# Tuning a nanobody against coenzyme PQQ synthesis protein D

The target is coenzyme PQQ synthesis protein D from Bacillota: MKRNTDFMLRDIAGEVILVPTGAATQQFNGMITLNEVAAFIWKNLDESKSKEALVDKIMDEFEVDEETARTDVEGFVGALYEHGLVLDE

The starting nanobody, numbered sequentially along its chain, is: QVQLVESGGGLVQAGGSLRLSCAASGRVSTIIAMGWYRQAPGKQRELVAAIAFFRITNYGDFVKGRFTISRGNAKNTVYLQMNSLSVEDTAVYYCAATDNLAGLDGRYSEEDYDYWGQGTQVTVSS

Here is the predicted structure of the unmutated complex.
Amino acid sequence: MKRNTDFMLRDIAGEVILVPTGAATQQFNGMITLNEVAAFIWKNLDESKSKEALVDKIMDEFEVDEETARTDVEGFVGALYEHGLVLDE
Amino acid sequence: QVQLVESGGGLVQAGGSLRLSCAASGRVSTIIAMGWYRQAPGKQRELVAAIAFFRITNYGDFVKGRFTISRGNAKNTVYLQMNSLSVEDTAVYYCAATDNLAGLDGRYSEEDYDYWGQGTQVTVSS
């Protein structure tokens, strides 16, 4: 799994946003604001080899229980795939 | 695409409690957030509560800690626990869902919600 490079990451005044560029502007009309955990996932997505590796990183960085982390990583990454933000290698 | 089915509405005495449920079905893998809106007669529809990934929540100002939104495990179900109800809470309550990625922070304007349930009536008697 890898990030779609048509989305540029920006960190502005403590808010993390994805800005659609290129082909992504055809489907997305504005900036995508990420919460702290979502931003952490995005920043670590290409270097993580699996959803399990992301879960481990999230549990190391944040105070979150394993069930919540596993469920929401699966859902969040799945939603990113469905929307074209994450691609197969 | 996505179908939303609400339950749990009804008549309740002031000071009482109700729990609303909403189940999503269909193409649920694209849903980013779910929430509850309400509309009283002669008023505009207003946000009650929304929930996104990692349990990020947002509440309408009028809620003032009386209501709690939560998500069920693995079934794309959301609940609204409503406590300390008053006559002013009488309204039709709508479940809503969005697959719009603008605002993955869980703070969505009403225009971002593309999927709506039929609504469930909550009536609070004095």

All structures and binding effects here come from computation, not measurement.

1. What happens to binding in the R55S variant? It is predicted to stay put. In CDR2, R55 hydrogen-bonds to and rests against target T68, whereas serine only grazes target T68 and D72. The arginine seems dispensable, though new contacts elsewhere may compensate. The starting design remains the reference, on which the next mutation is made.

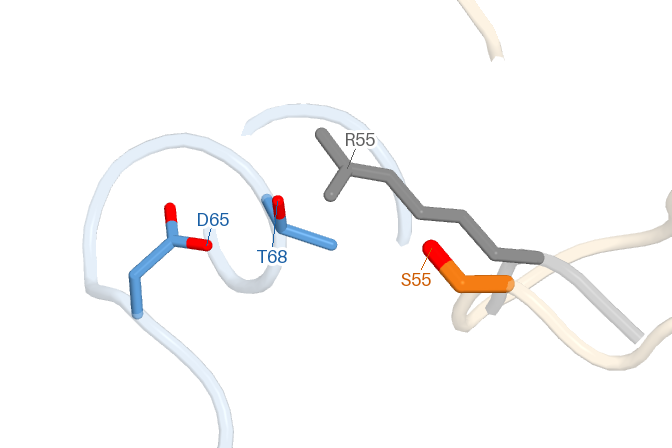
R55S beside target D65 and T68, with the old side chain gray, the new one orange and target residues blue. Dashes in these pictures mark polar contacts in a single prediction; the discussion ignores those that don't recur across predictions.

2. Weaker or stronger: the binder with D99R? Stronger, by prediction. Both residues at this CDR3 position make a backbone hydrogen bond to target H83, and binder T30 now settles against target G78 and A79. A positive charge plausibly suits the neighborhood of target E82 better than a negative one. This design becomes the reference.

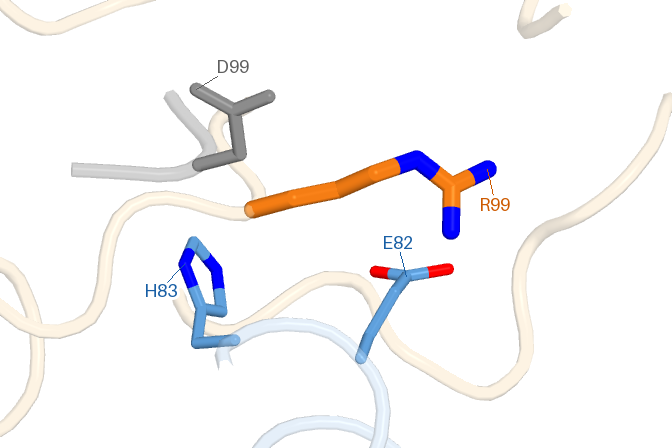
D99R with target E82 and H83.

3. Does the design with T30W and F53Y retain, exceed or fall short of the reference's predicted binding? It falls short. In the reference, T30 in CDR1 lies against target G78 and A79, and F53 in CDR2 against target D72, G75 and F76. Larger side chains may crowd this helix, but the variant cannot be placed reliably, and neither mutation can be blamed alone.

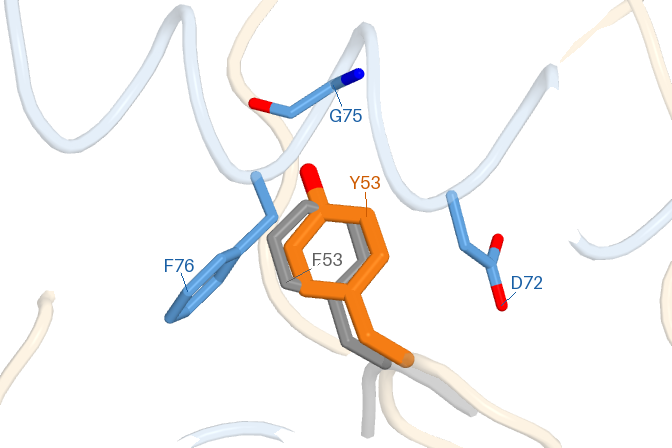
F53Y with target D72, G75 and F76.

4. Would you call R99Q a gain or a loss for binding? A predicted loss. Glutamine keeps the backbone hydrogen bond to target H83, but binder T30 loses target G78 and binder L101 loses target I32. Arginine outperforms both neutral glutamine and acidic aspartate, which suggests that its charge helps. R99 stays.

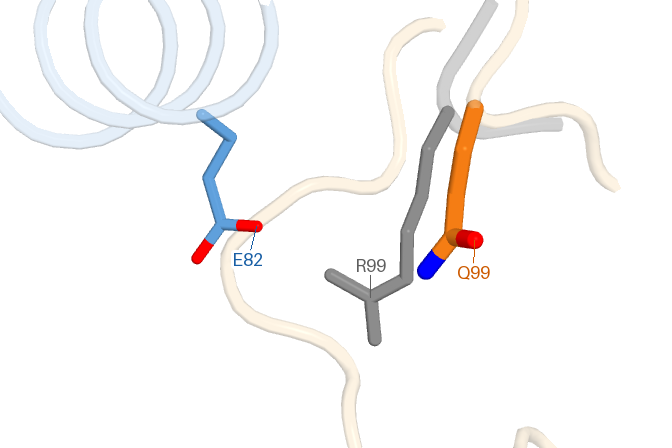
R99Q with target E82.

5. Do R27H, F53Y and L101T improve complementarity with the target? No, predicted binding worsens sharply. The mutations replace CDR1's R27, which pairs with target E82, add a hydroxyl to binder F53, and shorten CDR3's L101, which nestles against target I32, H83 and L85. No dependable model of the complex emerges, so their separate effects are unknown. None is kept.

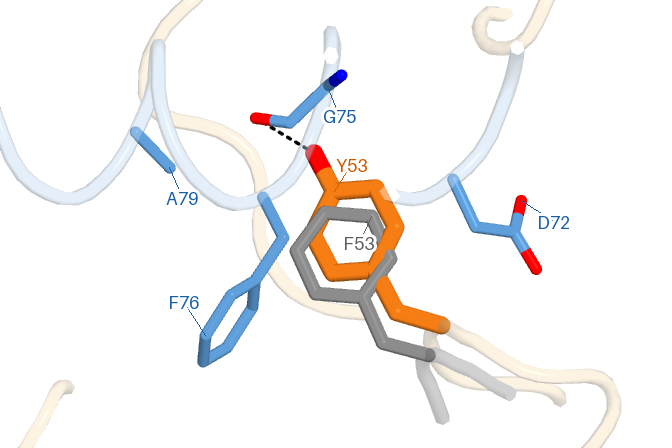
F53Y with target D72, G75, F76 and A79.

6. Is the design with I32V and D105N an improvement or a regression? A predicted improvement, and the new reference. In CDR1, I32 only brushes target A79, and valine makes no lasting contact. In CDR3, asparagine sits against target T33 as aspartate does, without the charge. Binder F53 gains target A79, and binder F54 gains target F76. Either mutation could be responsible.

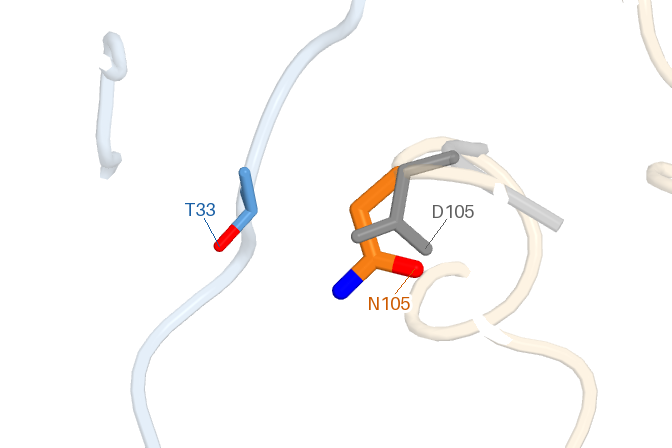
D105N with target T33.

7. What happens to binding with R27W, T30I and F54P? It is predicted to plunge, leaving no trustworthy binding arrangement. In the reference, binder R27 and T30 make polar contacts with target E82. F54 in CDR2 sits among target V37, I41, V73 and F76 and makes a backbone hydrogen bond to target D72. Losing those polar groups and the aromatic ring could all matter, as could proline's rigid backbone. The reference stands.

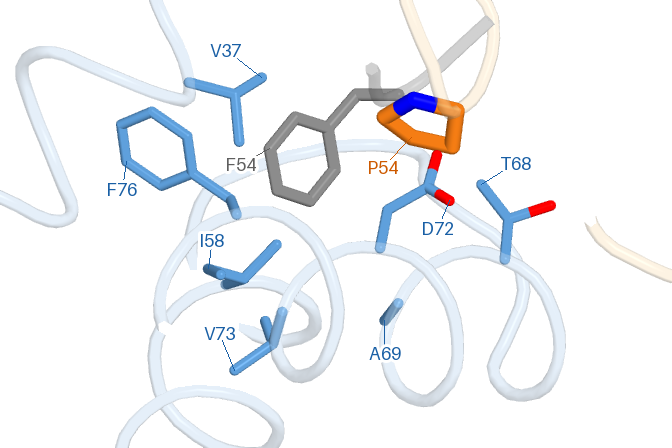
F54P, laid onto the reference's pose, with target V37, I58, T68, A69, D72, V73 and F76.

8. Weaker or stronger: the binder with N105D? Weaker in the prediction, which suggests that asparagine contributes to the gain in design 6. Aspartate still touches target T33 and even adds a hydrogen bond between their backbones, but binder R107 loses its salt bridge to target E15. The added negative charge may disturb that pairing. N105 stays.

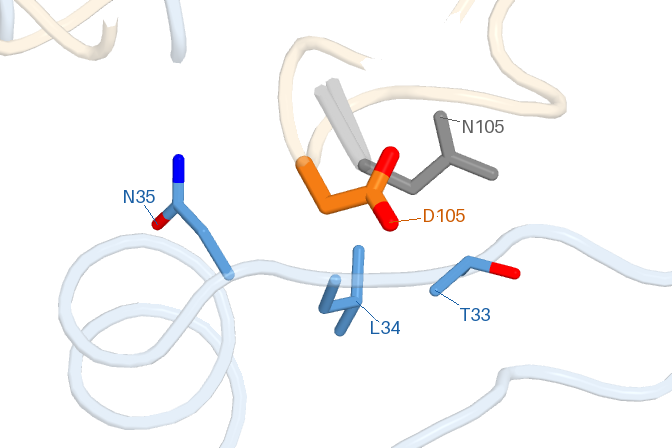
N105D with target T33, L34 and N35.

9. Does R27G retain, exceed or fall short of the reference's computed binding? It falls far short. Glycine has no side chain to form a salt bridge with target E82. Binder R99 takes up that partner, yet binder T30, F53 and F54 each lose packing along the same target helix. R27 probably helps seat the loops, and it is kept.

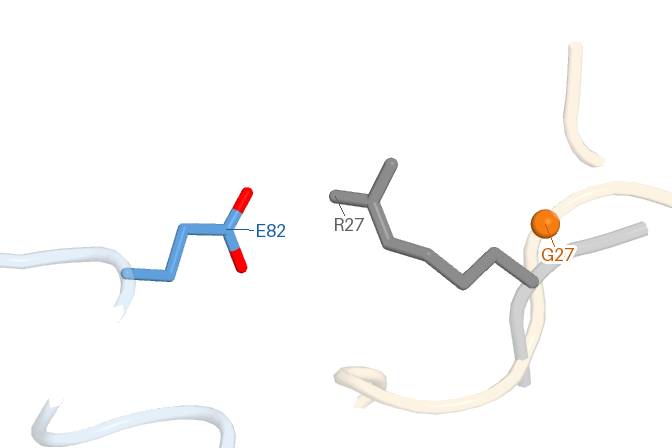
R27G with target E82.

10. In your view, are S29D, F53L and I56F together a gain or a loss? A predicted gain, and all are carried forward. In CDR2, F56 extends isoleucine's contact with target N35 to E36 and V37. Binder L53 gives up target G75 and A79, keeps D72 and F76, and adds a backbone hydrogen bond to target N35. CDR1 position 29 skims target G75 either way. Binder A102 and L104 also form backbone hydrogen bonds with target T33. The CDR2 changes look influential, but this design cannot apportion credit.

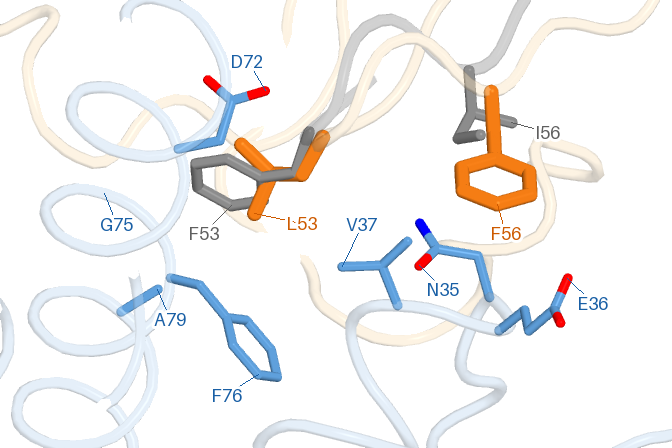
F53L and I56F with target N35, E36, V37, D72, G75, F76 and A79.

11. Does L53F improve complementarity at the interface? No, modelled binding worsens. Phenylalanine preserves leucine's contacts and adds target G75, while binder L101 trades target F76 for L85. Touching more residues need not mean fitting better, and the smaller leucine appears to suit this spot. It stays.

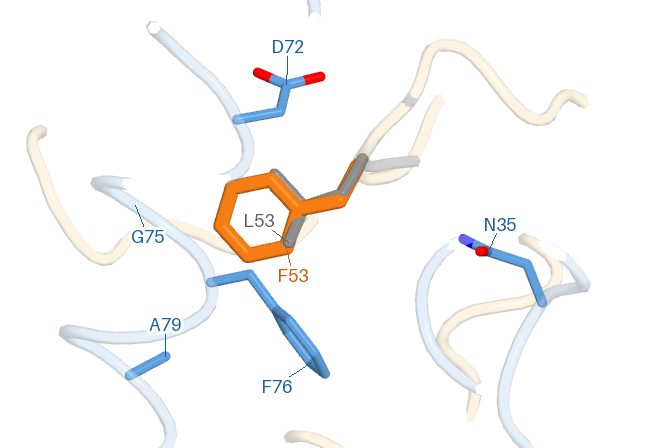
L53F with target N35, D72, G75, F76 and A79.

12. On the present reference, is N105D an improvement or a regression? Neither; predicted binding is on par. Aspartate keeps the contact with target T33 but brings its charge near the likewise negative target E15, perhaps offset by binder L101 reaching target L85. Comparison with design 8 suggests that this mutation's cost depends on the surrounding sequence. The reference keeps N105.

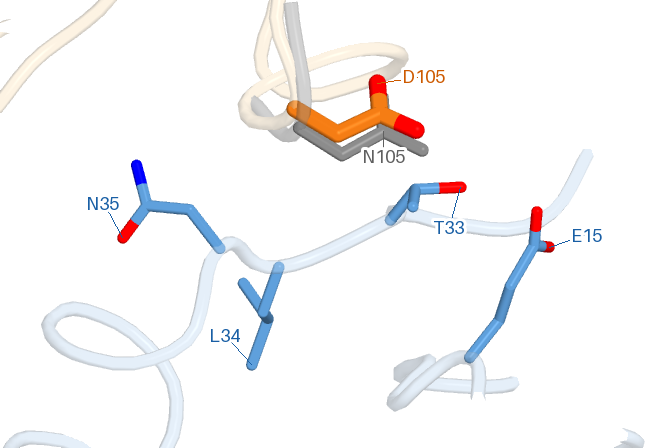
N105D with target E15, T33, L34 and N35.

13. What happens to binding in the A102T variant? It is expected to hold steady. Alanine and threonine at this CDR3 position both make a backbone hydrogen bond with target T33, which may explain why the swap matters little. A102 is retained.

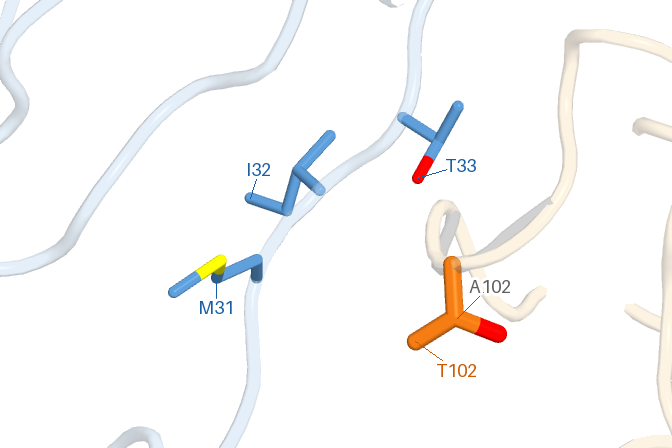
A102T with target M31, I32 and T33.

14. Weaker or stronger: the binder with Y108A? Stronger, as computed, so it becomes the reference. Neither residue at this CDR3 position touches the target consistently. Binder F54 regains target F76, binder L101 shifts from target F76 to L85, and binder A102 and L104 lose their backbone pairing with target T33. These contacts do not clearly explain the gain, which may be indirect.

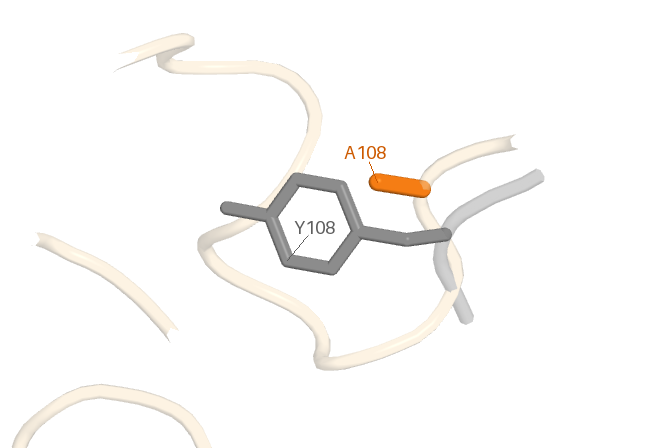
Y108A, with no target residue near enough to draw.

15. Does L53N retain, exceed or fall short of the reference's predicted binding? It falls short by a wide margin. Asparagine keeps the backbone hydrogen bond to target N35 and the contact with D72, but loses target F76. Binder F54 also loses F76, and binder F56 loses target V37. Since asparagine is close to leucine in size, its polarity is the likely problem. L53 stays.

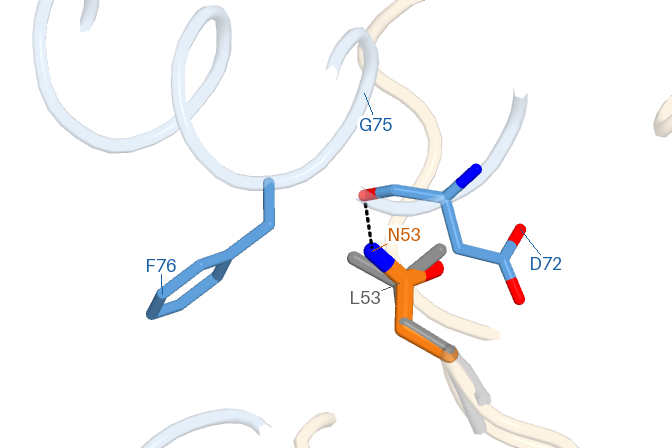
L53N with target D72, G75 and F76.

16. Would you judge R27K a gain or a loss for binding? By prediction, a wash. Lysine preserves the salt bridge to target E82. Together with the glycine result, this suggests that a long, positive side chain is what counts. The reference is unchanged.

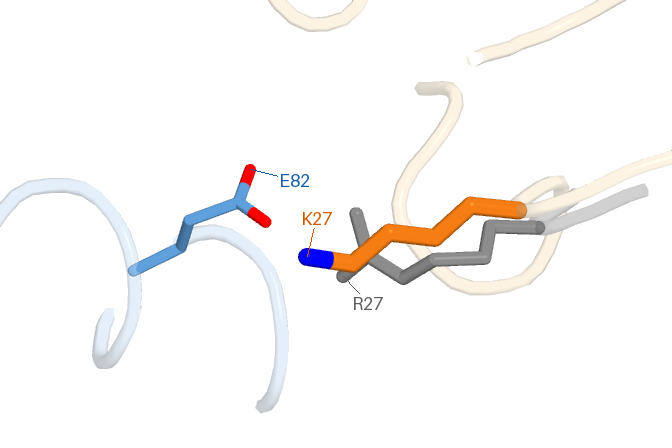
R27K with target E82.

The best overall is design 14, which carries S29D, I32V, F53L, I56F, D99R, D105N and Y108A. Its interface is modelled with confidence, and its predicted binding is far better than that of the starting design.

Its sequence is: QVQLVESGGGLVQAGGSLRLSCAASGRVDTIVAMGWYRQAPGKQRELVAAIALFRFTNYGDFVKGRFTISRGNAKNTVYLQMNSLSVEDTAVYYCAATRNLAGLNGRASEEDYDYWGQGTQVTVSS

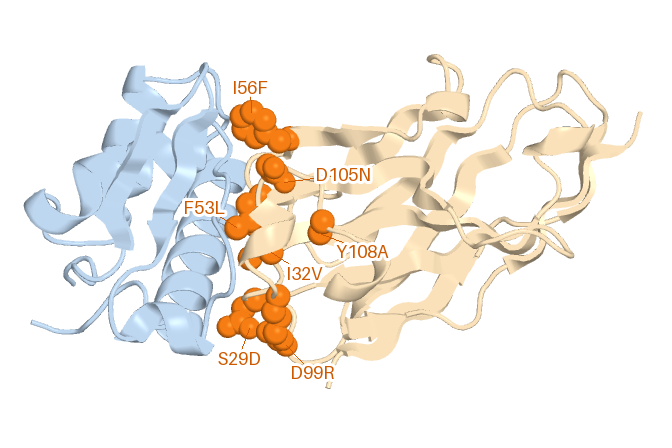
The final complex, with the target pale blue, the binder pale orange and side chains that differ from the start as orange spheres.

What does this target want from a binder? The predictions favor hydrophobic CDR2 side chains against the surface around target V37 and F76. At binder position 53, leucine beats phenylalanine and far outperforms asparagine. Binder F54 reaches target V37, I41, V73 and F76, while binder F56 covers target N35 to V37, though neither position is tested alone.

Near target E82, the predictions favor positive charge: arginine or lysine at binder position 27, and arginine at 99. The best design also holds a small T30 against the target helix and a hydrophobic L101 against target I32, H83 and L85. At binder position 105, neutral asparagine matches or beats aspartate, and at 108 alanine is preferred to tyrosine. Binder positions 55 and 102 tolerate serine and threonine, respectively.

The clearest things to avoid, by prediction, are losing the long, positive side chain at binder position 27 and making position 53 polar. The combinations containing F53Y, F54P or a larger residue at binder position 30 also fare poorly, although no single mutation in them can be assigned the blame.